Client: My target is a HEAT repeat domain-containing protein: MHDGGDYRRLAERTSNPDVLRRLAIGEYPFVWHAIADNPAAPTDLLAALAGRRQQVWNDNRLLRLLAAHPALTGEALDGLVDLVGDRLREGDRPYAAVLELARRPELSAERLLPLGRQPGASARLRRGITRALAERPDR

My starting antibody Fv is: VH: QVQLVQSGAEVKKPGASVKVSCKASGYTFTTYAMHWVRQAPGQGLEWMGYIIPYFGYTKYNEKFKGKATMTSDTSASTAYMELSSLRSDDTAVYYCARFNEKIITGMDYWGQGTTVTVSS VL: DIVMTQSPSTLSASVGDRVTITCKASQSVSNKFAWYQQKPGKAPKLLISDASKLQSGVPSRFSGSGSGTEFTLTISSLQPDDFATYFCQQAYRDTRTFGQGTKLEIK

Predicted starting complex, target first:
Amino acid sequence: MHDGGDYRRLAERTSNPDVLRRLAIGEYPFVWHAIADNPAAPTDLLAALAGRRQQVWNDNRLLRLLAAHPALTGEALDGLVDLVGDRLREGDRPYAAVLELARRPELSAERLLPLGRQPGASARLRRGITRALAERPDR
Amino acid sequence: QVQLVQSGAEVKKPGASVKVSCKASGYTFTTYAMHWVRQAPGQGLEWMGYIIPYFGYTKYNEKFKGKATMTSDTSASTAYMELSSLRSDDTAVYYCARFNEKIITGMDYWGQGTTVTVSS
Amino acid sequence: DIVMTQSPSTLSASVGDRVTITCKASQSVSNKFAWYQQKPGKAPKLLISDASKLQSGVPSRFSGSGSGTEFTLTISSLQPDDFATYFCQQAYRDTRTFGQGTKLEIK
């Protein structure tokens, strides 16, 4: 690998989880985004990426990609809800991640509604959560 | 100290309505959802739905949509469940039970049950 | 629409027996799963939360195991107080579906 663009392209193209784990050791947010968008990414790696931080807009994009990833399920998905709530309380605005979580039918209204009540949450975010819940097949 | 006390038994005719109350004490009412569960004579437990009092959010089992209405009065720490257009097969014991999956995955406290009998 | 299927529907056993009740979910519920005991004329009582976490005041002869789609409740040495009906429940998604129940009767 010669530069960050090469790492990103490999993270996008590979189906080998061990390659993805090695690429995740690097400090490039756009490589982490590519891993989080890769269908071959294993759940434990996705969960580990959720804690990565550099700059707020890169962090928020990473959280959105993780929230939408089909392999992030079970306890890892529950943990992401807690983490996104913490980021809201800290003043980060991971609103896209919150809305992706709200579209996940695995997550109860009980888990999602409190995200709109964190100090960093906006009225627009609360309306988005309510809309996503209303659009569910079993609302 | 946690207690859920339900209203007394009701006898109704077909077509009538009934409203069962569930008064909570010993905990902060808004920290838990209130679920309703029915049990027909000799039958198992049937989940009907819940209300989250803090948000006013309700979720119903599809079988009970249009049949049951769940409300709450936060100032009275009381949840309500109303059944409309009663039929004889609505005869059952109706329970309230609290639930908060962030605290515990299970209904840890239940009301004593309210018997609703629908007969002509 | 997660269906919870208990087996057996009725179980006859003697004091001192080891008893196992099984509950199968139609899809994975992770560890979002509970067991309840109900005696005639009484509200259900929570025994086990999170598939395996014993509730305060529940005797240690009760245990729960499993995750995903298959769960078991075990009573290691049956006591007279344990004759009751047992229900499993999933709490994974936005619904809380019960199994049909298992009646544990004295042999």
């Amino acid at each position: 690998m010669h530069d960050g663009g090469d790492y990103r392209r490999l993270a996008e193209r590979t189906s080998n989880p061990d390659v993805l784990r090695r690429l995740a050791i690097g400090e490039y947010p756009f490589v982490w985004h590519a891993i989080a968008d890769n269908p071959a990414a294993p759940t434990d790696l996705l969960a580990a990426l959720a804690g990565r931080r550099q700059q707020v807009w890169n962090d928020n994009r990473l959280l959105r990609l993780l929230a939408a990833h089909p392999a992030l399920t079970g306890e890892a998905l529950d943990g992401l809800v807690d983490l996104v709530g913490d980021r809201l309380r800290e003043g980060d605005r991971p609103y896209a991640a919150v809305l992706e979580l709200a579209r996940r039918p695995e997550l109860s209204a009980e888990r999602l509604l409190p995200l709109g009540r964190q100090p960093g949450a906006s009225a627009r975010l609360r309306r988005g959560i309510t809309r996503a819940l209303a659009e569910r097949p079993d609302r | 100290q946690v207690q859920l006390v339900q209203s007394g038994a009701e006898v109704k005719k077909p077509g009538a309505s009934v409203k069962v109350s569930c008064k909570a004490s010993g905990y902060t009412f808004t920290t838990y959802a209130m679920h309703w569960v029915r049990q027909a004579p000799g039958q198992g437990l049937e989940w009907m739905g819940y209300i989250i009092p803090y948000f006013g959010y309700t979720k119903y089992n599809e079988k009970f949509k249009g049949k049951a209405t769940m409300t709450s009065d936060t100032s009275a720490s009381t949840a309500y469940m109303e059944l409309s257009s009663l039929r004889s097969d609505d005869t059952a014991v109706y329970y309230c039970a609290r639930f908060n999956e962030k605290i515990i995955t299970g209904m840890d406290y239940w009301g004593q049950g309210t018997t609703v009998t629908v007969s002509s | 629409d997660i269906v919870m299927t208990q087996s057996p529907s009725t179980l006859s056993a003697s004091v001192g027996d080891r008893v196992t009740i099984t509950c199968k979910a139609s899809q994975s519920v992770s560890n979002k799963f509970a067991w309840y005991q109900q005696k005639p004329g009484k509200a259900p009582k929570l025994l086990i939360s999170d598939a395996s976490k014993l509730q305060s005041g529940v005797p240690s002869r009760f245990s729960g195991s499993g995750s995903g789609t298959e769960f078991t409740l075990t009573i290691s040495s049956l006591q007279p107080d344990d004759f009751a009906t047992y229900f499993c429940q999933q709490a994974y998604r936005d619904t809380r579906t019960f199994g049909q129940g298992t009646k544990l009767e004295i042999k």

How does it sit?

Consultant: Every structure and binding verdict here comes from a prediction, not a measurement. Numbering is sequential along each chain, and I label antibody residues heavy or light.

In CDR-H2, heavy Ile52, Tyr54, Phe55 and Tyr57 cover a helical stretch of the target from Ala109 to Arg117. In CDR-H3, heavy Glu101 hydrogen-bonds to target Ser108 but lies near the like-charged target Glu110. Heavy Lys102 and light Lys32 form salt bridges with target Asp82 and Asp78, respectively, while light Arg93 and Asp94 rest against the target loop carrying Glu106 and Ser108.

Client: Heavy Phe99 only grazes target Glu110. What happens to binding in the heavy Phe99Tyr mutant?

Consultant: It is predicted to go down. The mutant has no reliable pose, so I can only suggest that the added hydroxyl is hard to accommodate.

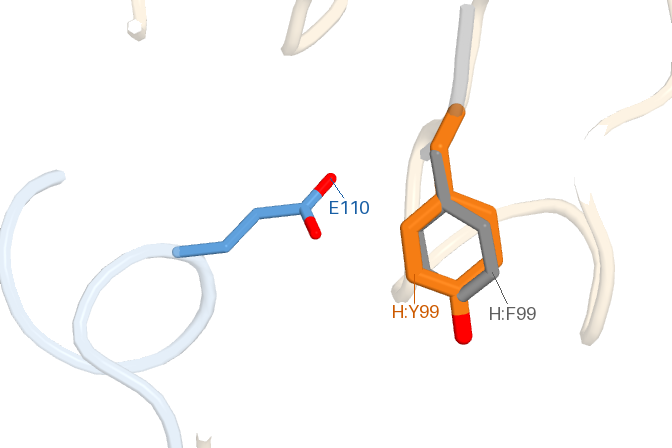
Heavy Phe99Tyr beside target Glu110, with the old side chain gray, the new one orange and target residues blue. Dashes in these pictures mark polar contacts in a single prediction; the description keeps to bonds found in a majority of the models.

Client: Heavy Tyr54 lies against target Arg117. Is heavy Tyr54Pro a help, a hindrance or neither?

Consultant: A predicted hindrance, so the start remains the working design. No trustworthy pose emerges, but proline removes the aromatic ring and constrains the backbone, and either could unsettle CDR-H2.

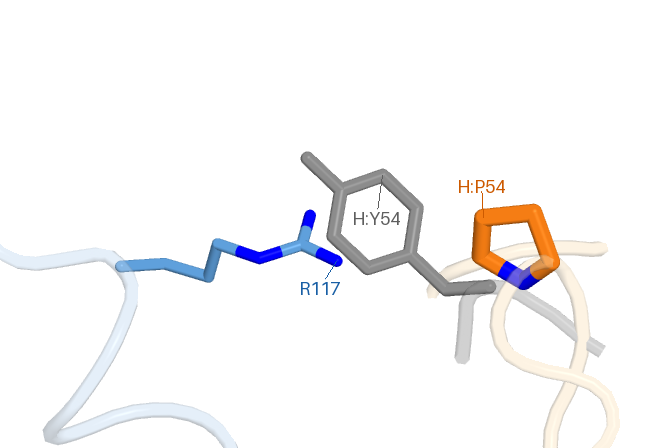
Heavy Tyr54Pro beside target Arg117.

Client: Light Tyr92, in CDR-L3, just brushes target Glu106. Does light Tyr92Asn enhance binding?

Consultant: Yes, it enhances predicted binding, and this mutant becomes the working design. The smaller, polar asparagine has the same marginal contact with target Glu106, so the contacts don't explain the gain.

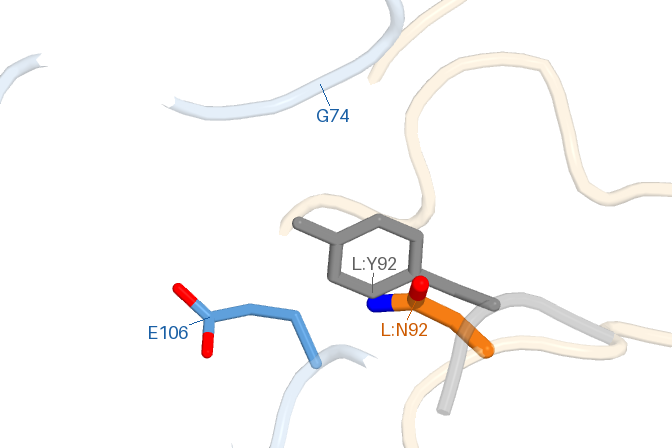
Light Tyr92Asn with target Gly74 and Glu106.

Client: Heavy Phe55 covers target Leu113, Pro114 and Arg117, while light Phe33, in CDR-L1, has no lasting target contact. How would heavy Phe55Ala/light Phe33Leu change engagement?

Consultant: It strengthens modelled engagement, and both edits join the working design. Heavy Ala55 keeps only target Leu113, and light Leu33 still makes no consistent contact. The antibody shifts, bringing heavy Thr31 onto target Pro114 and Arg117, and heavy Tyr32 onto that same proline. Heavy Glu101 loses its hydrogen bond to target Ser108 but escapes the nearby charge of target Glu110. Less bulk may let CDR-H1 settle against the helix, though neither edit can be credited alone.

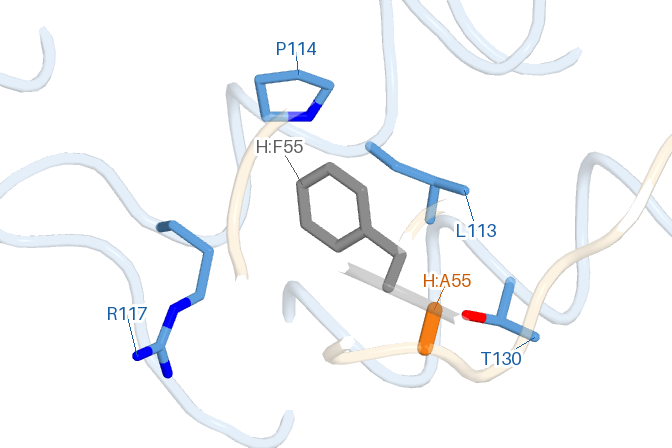
Heavy Phe55Ala with target Leu113, Pro114, Arg117 and Thr130.

Client: Heavy Ala55 now touches target Leu113, and heavy Ile103, in CDR-H3, leans on target Arg111. What happens with heavy Ala55Lys/heavy Ile103Trp?

Consultant: Predicted binding falls sharply, and there is no dependable pose. A charge beside the target's leucine or a large ring beside its arginine could be responsible, but I can't separate them.

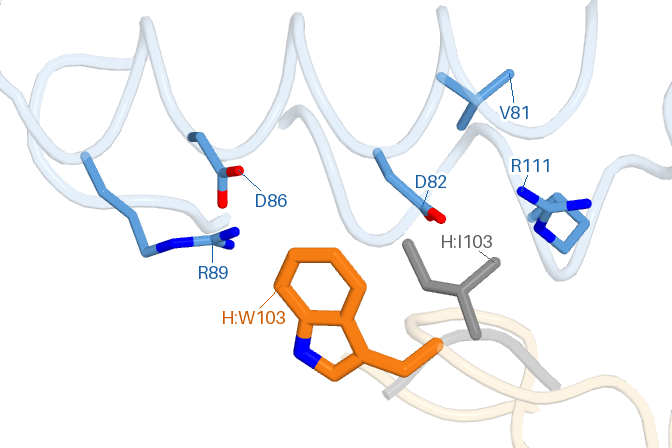
Heavy Ile103Trp with target Val81, Asp82, Asp86, Arg89 and Arg111.

Client: Heavy Thr31 rests on target Pro114 and Arg117. What is your verdict on heavy Thr31Asp?

Consultant: A hindrance to computed binding. The aspartate forms a salt bridge with target Arg117, but heavy positions 31 and 32 both leave target Pro114. Heavy Tyr54 also loses target Arg126, and heavy Ala55 loses target Leu113. The charge pair apparently cannot repay the lost packing.

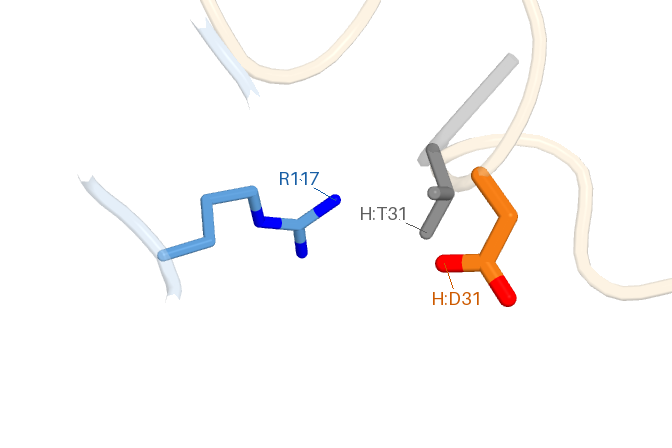
Heavy Thr31Asp beside target Arg117.

Client: In the working design, heavy Tyr54 hydrogen-bonds to the backbone of target Leu113 and nestles against target Leu113, Arg117 and Arg126. Does heavy Tyr54Val enhance binding?

Consultant: No, it is expected to reduce binding greatly. The pose is uncertain, but a short, branched valine probably cannot span those residues, and its side chain offers no hydrogen bond.

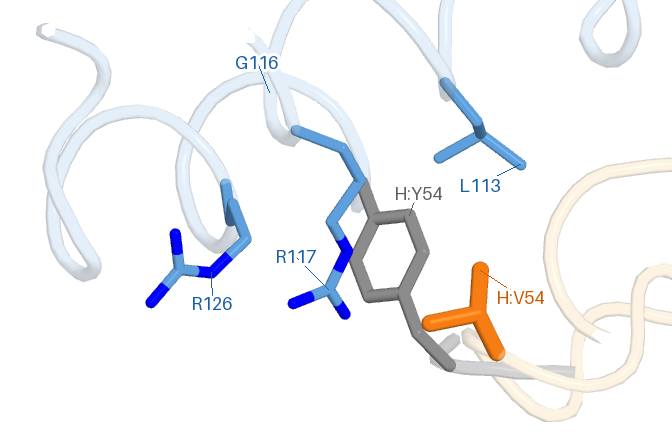
Heavy Tyr54Val with target Leu113, Gly116, Arg117 and Arg126.

Client: Starting from those same tyrosine contacts, how would heavy Tyr54Phe change engagement?

Consultant: It weakens predicted engagement. The ring still meets target Leu113 and Arg117, but the backbone hydrogen bond and the contact with target Arg126 disappear. Light Arg93 also ends up near the like-charged target Arg139. Since the edit removes only the hydroxyl, that group probably helps anchor the ring.

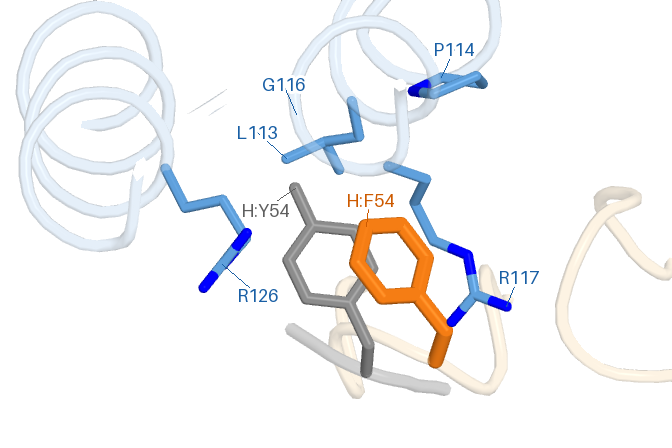
Heavy Tyr54Phe with target Leu113, Pro114, Gly116, Arg117 and Arg126.

Client: Heavy Ala33, in CDR-H1, sits against target Glu110. What happens to binding with heavy Ala33His?

Consultant: It is computed to go down, so alanine stays. Histidine keeps that contact and adds a hydrogen bond to the glutamate, but heavy Thr31 loses target Pro114 and Arg117, and heavy Tyr32 leaves the proline too. The larger side chain may prop the loop away from the helix.

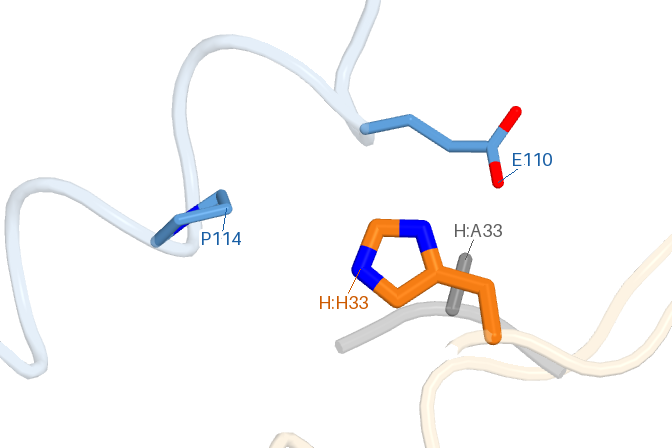
Heavy Ala33His with target Glu110 and Pro114.

Client: Heavy Ile52 contacts target Glu110 and Leu113. Is heavy Ile52Val a help, a hindrance or neither?

Consultant: A large help to predicted binding, and it enters the working design. Valine touches the same residues, so the contacts alone don't explain it. Being one carbon smaller, it may simply fit more comfortably.

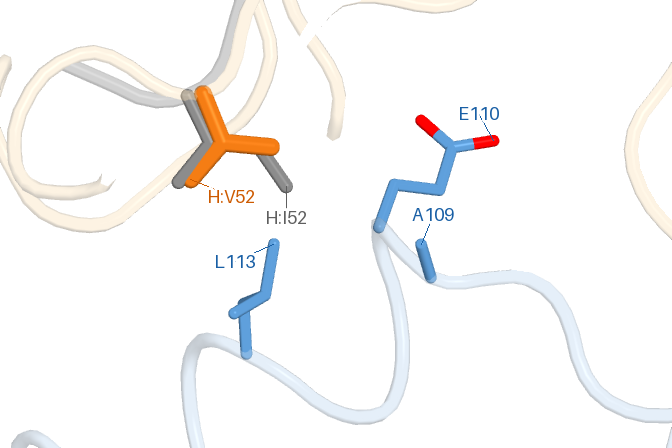
Heavy Ile52Val with target Ala109, Glu110 and Leu113.

Client: With that valine in place, heavy Thr31 still lies on target Pro114 and Arg117. Does heavy Thr31Asp enhance binding in this setting?

Consultant: No, modelled binding drops steeply. The salt bridge to target Arg117 forms again, and the packing around target Pro114 is lost again. Heavy Tyr50 also loses its hydrogen bond to the backbone of target Glu110, heavy Phe99 leaves target Arg111, and light Asp94 comes near the like charge of target Glu110. In both settings, threonine's packing seems worth more than the charge pair.

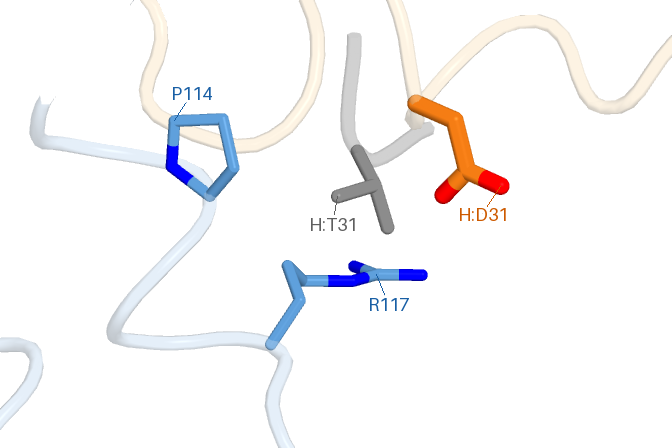
Heavy Thr31Asp with target Pro114 and Arg117.

Client: Heavy Ile104, in CDR-H3, presses on target Arg111, and light Arg96, in CDR-L3, forms a salt bridge with target Glu110. How would heavy Ile104Gln/light Arg96Lys change engagement?

Consultant: It greatly weakens expected engagement. Heavy Gln104 holds no stable contact, and light Lys96 merely skims target Ser108. The antibody moves, and although heavy Glu101 gains contacts with target Ser108 and Arg111, heavy Thr31 and Tyr32 come off the helix. Lysine may lack the reach of arginine's broad guanidinium, and glutamine may pack less well than isoleucine, but their shares are unknown.

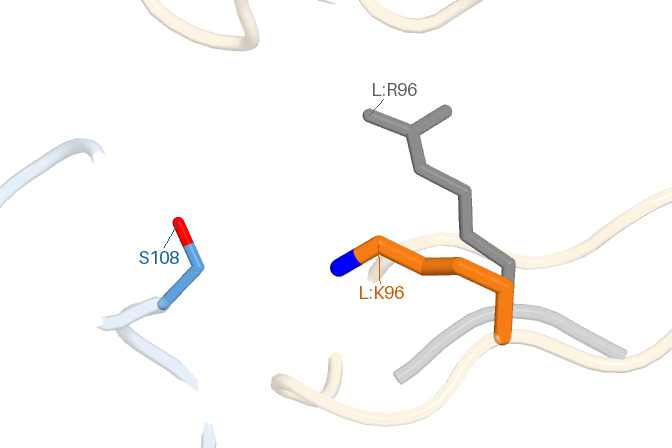
Light Arg96Lys beside target Ser108.

Client: Heavy Phe99 now lies against target Glu110 and Arg111, and light Arg93 hydrogen-bonds to the backbone of target Pro105. What happens with heavy Phe99Trp/light Arg93Tyr?

Consultant: Predicted binding goes far down, with no credible pose to inspect. Crowding at heavy position 99 would fit the earlier tyrosine result, but losing the light arginine's hydrogen bond could matter too.

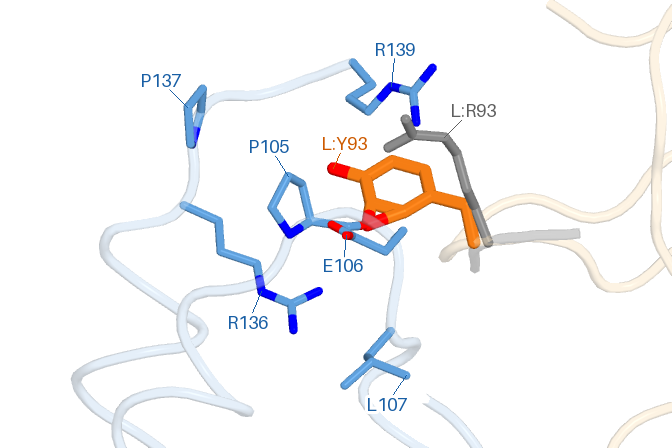
Light Arg93Tyr with target Pro105, Glu106, Leu107, Arg136, Pro137 and Arg139.

Client: Light Asp94 touches target Ser108 and hydrogen-bonds to the backbone of target Ala109. What is your verdict on light Asp94Asn?

Consultant: Neither help nor hindrance, really: computed binding is about the same, and the working design keeps aspartate. Asparagine preserves both contacts, suggesting that shape and hydrogen bonding matter more here than charge.

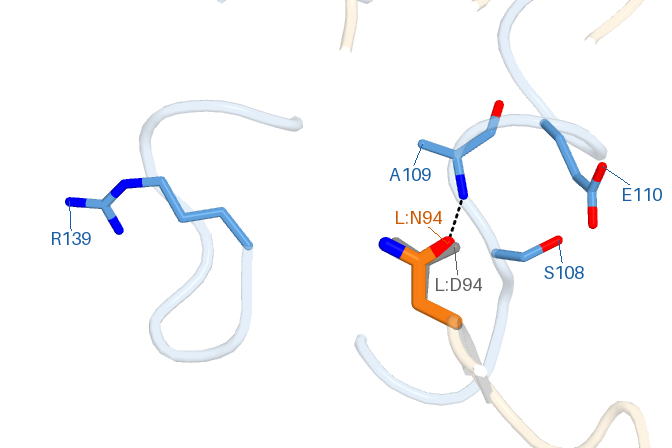
Light Asp94Asn with target Ser108, Ala109, Glu110 and Arg139.

Client: Which design is best overall?

Consultant: The one carrying heavy Ile52Val/Phe55Ala and light Phe33Leu/Tyr92Asn. It is predicted to bind far better than the start, with a confidently modelled interface. Its sequence is: VH: QVQLVQSGAEVKKPGASVKVSCKASGYTFTTYAMHWVRQAPGQGLEWMGYIVPYAGYTKYNEKFKGKATMTSDTSASTAYMELSSLRSDDTAVYYCARFNEKIITGMDYWGQGTTVTVSS VL: DIVMTQSPSTLSASVGDRVTITCKASQSVSNKLAWYQQKPGKAPKLLISDASKLQSGVPSRFSGSGSGTEFTLTISSLQPDDFATYFCQQANRDTRTFGQGTKLEIK

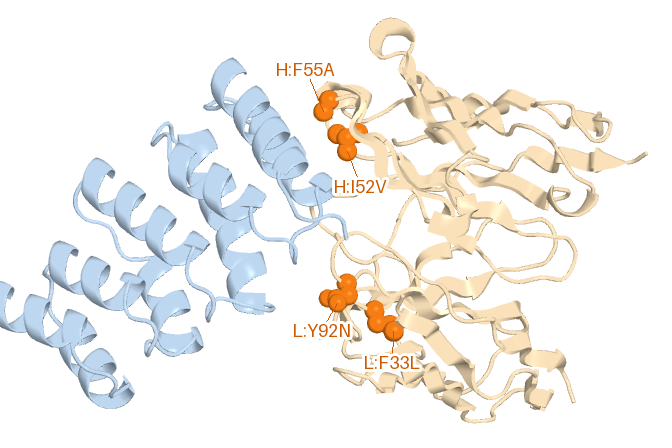
The whole final complex, with the target pale blue, the antibody pale orange and side chains that differ from the start as orange spheres.

Client: So what does this target want from a binder?

Consultant: The predictions favor a snug fit around target Glu110, with a salt bridge from light Arg96, hydrogen bonds from heavy His35 and Tyr50, and packing from heavy Ala33, Val52 and Phe99. Around target Leu113, Pro114 and Arg117, they favor both the ring and hydroxyl of heavy Tyr54, supported by heavy Thr31, Tyr32 and Tyr57. Compact side chains suit heavy positions 33 and 52, and possibly 55, where the evidence comes only from paired edits.

Hydrophobic heavy Ile104 covers target Arg111. Light Asn31 and Lys32 supply polar partners for target Glu75 and Asp78, while light Arg93 and either aspartate or asparagine at light 94 hydrogen-bond to the target backbone.

The predictions argue against replacing heavy Tyr54, adding bulk at heavy 33 or 99, or putting aspartate at heavy 31. On this surface, a new salt bridge or hydrogen bond looks a poor trade when it costs the packing around target Pro114.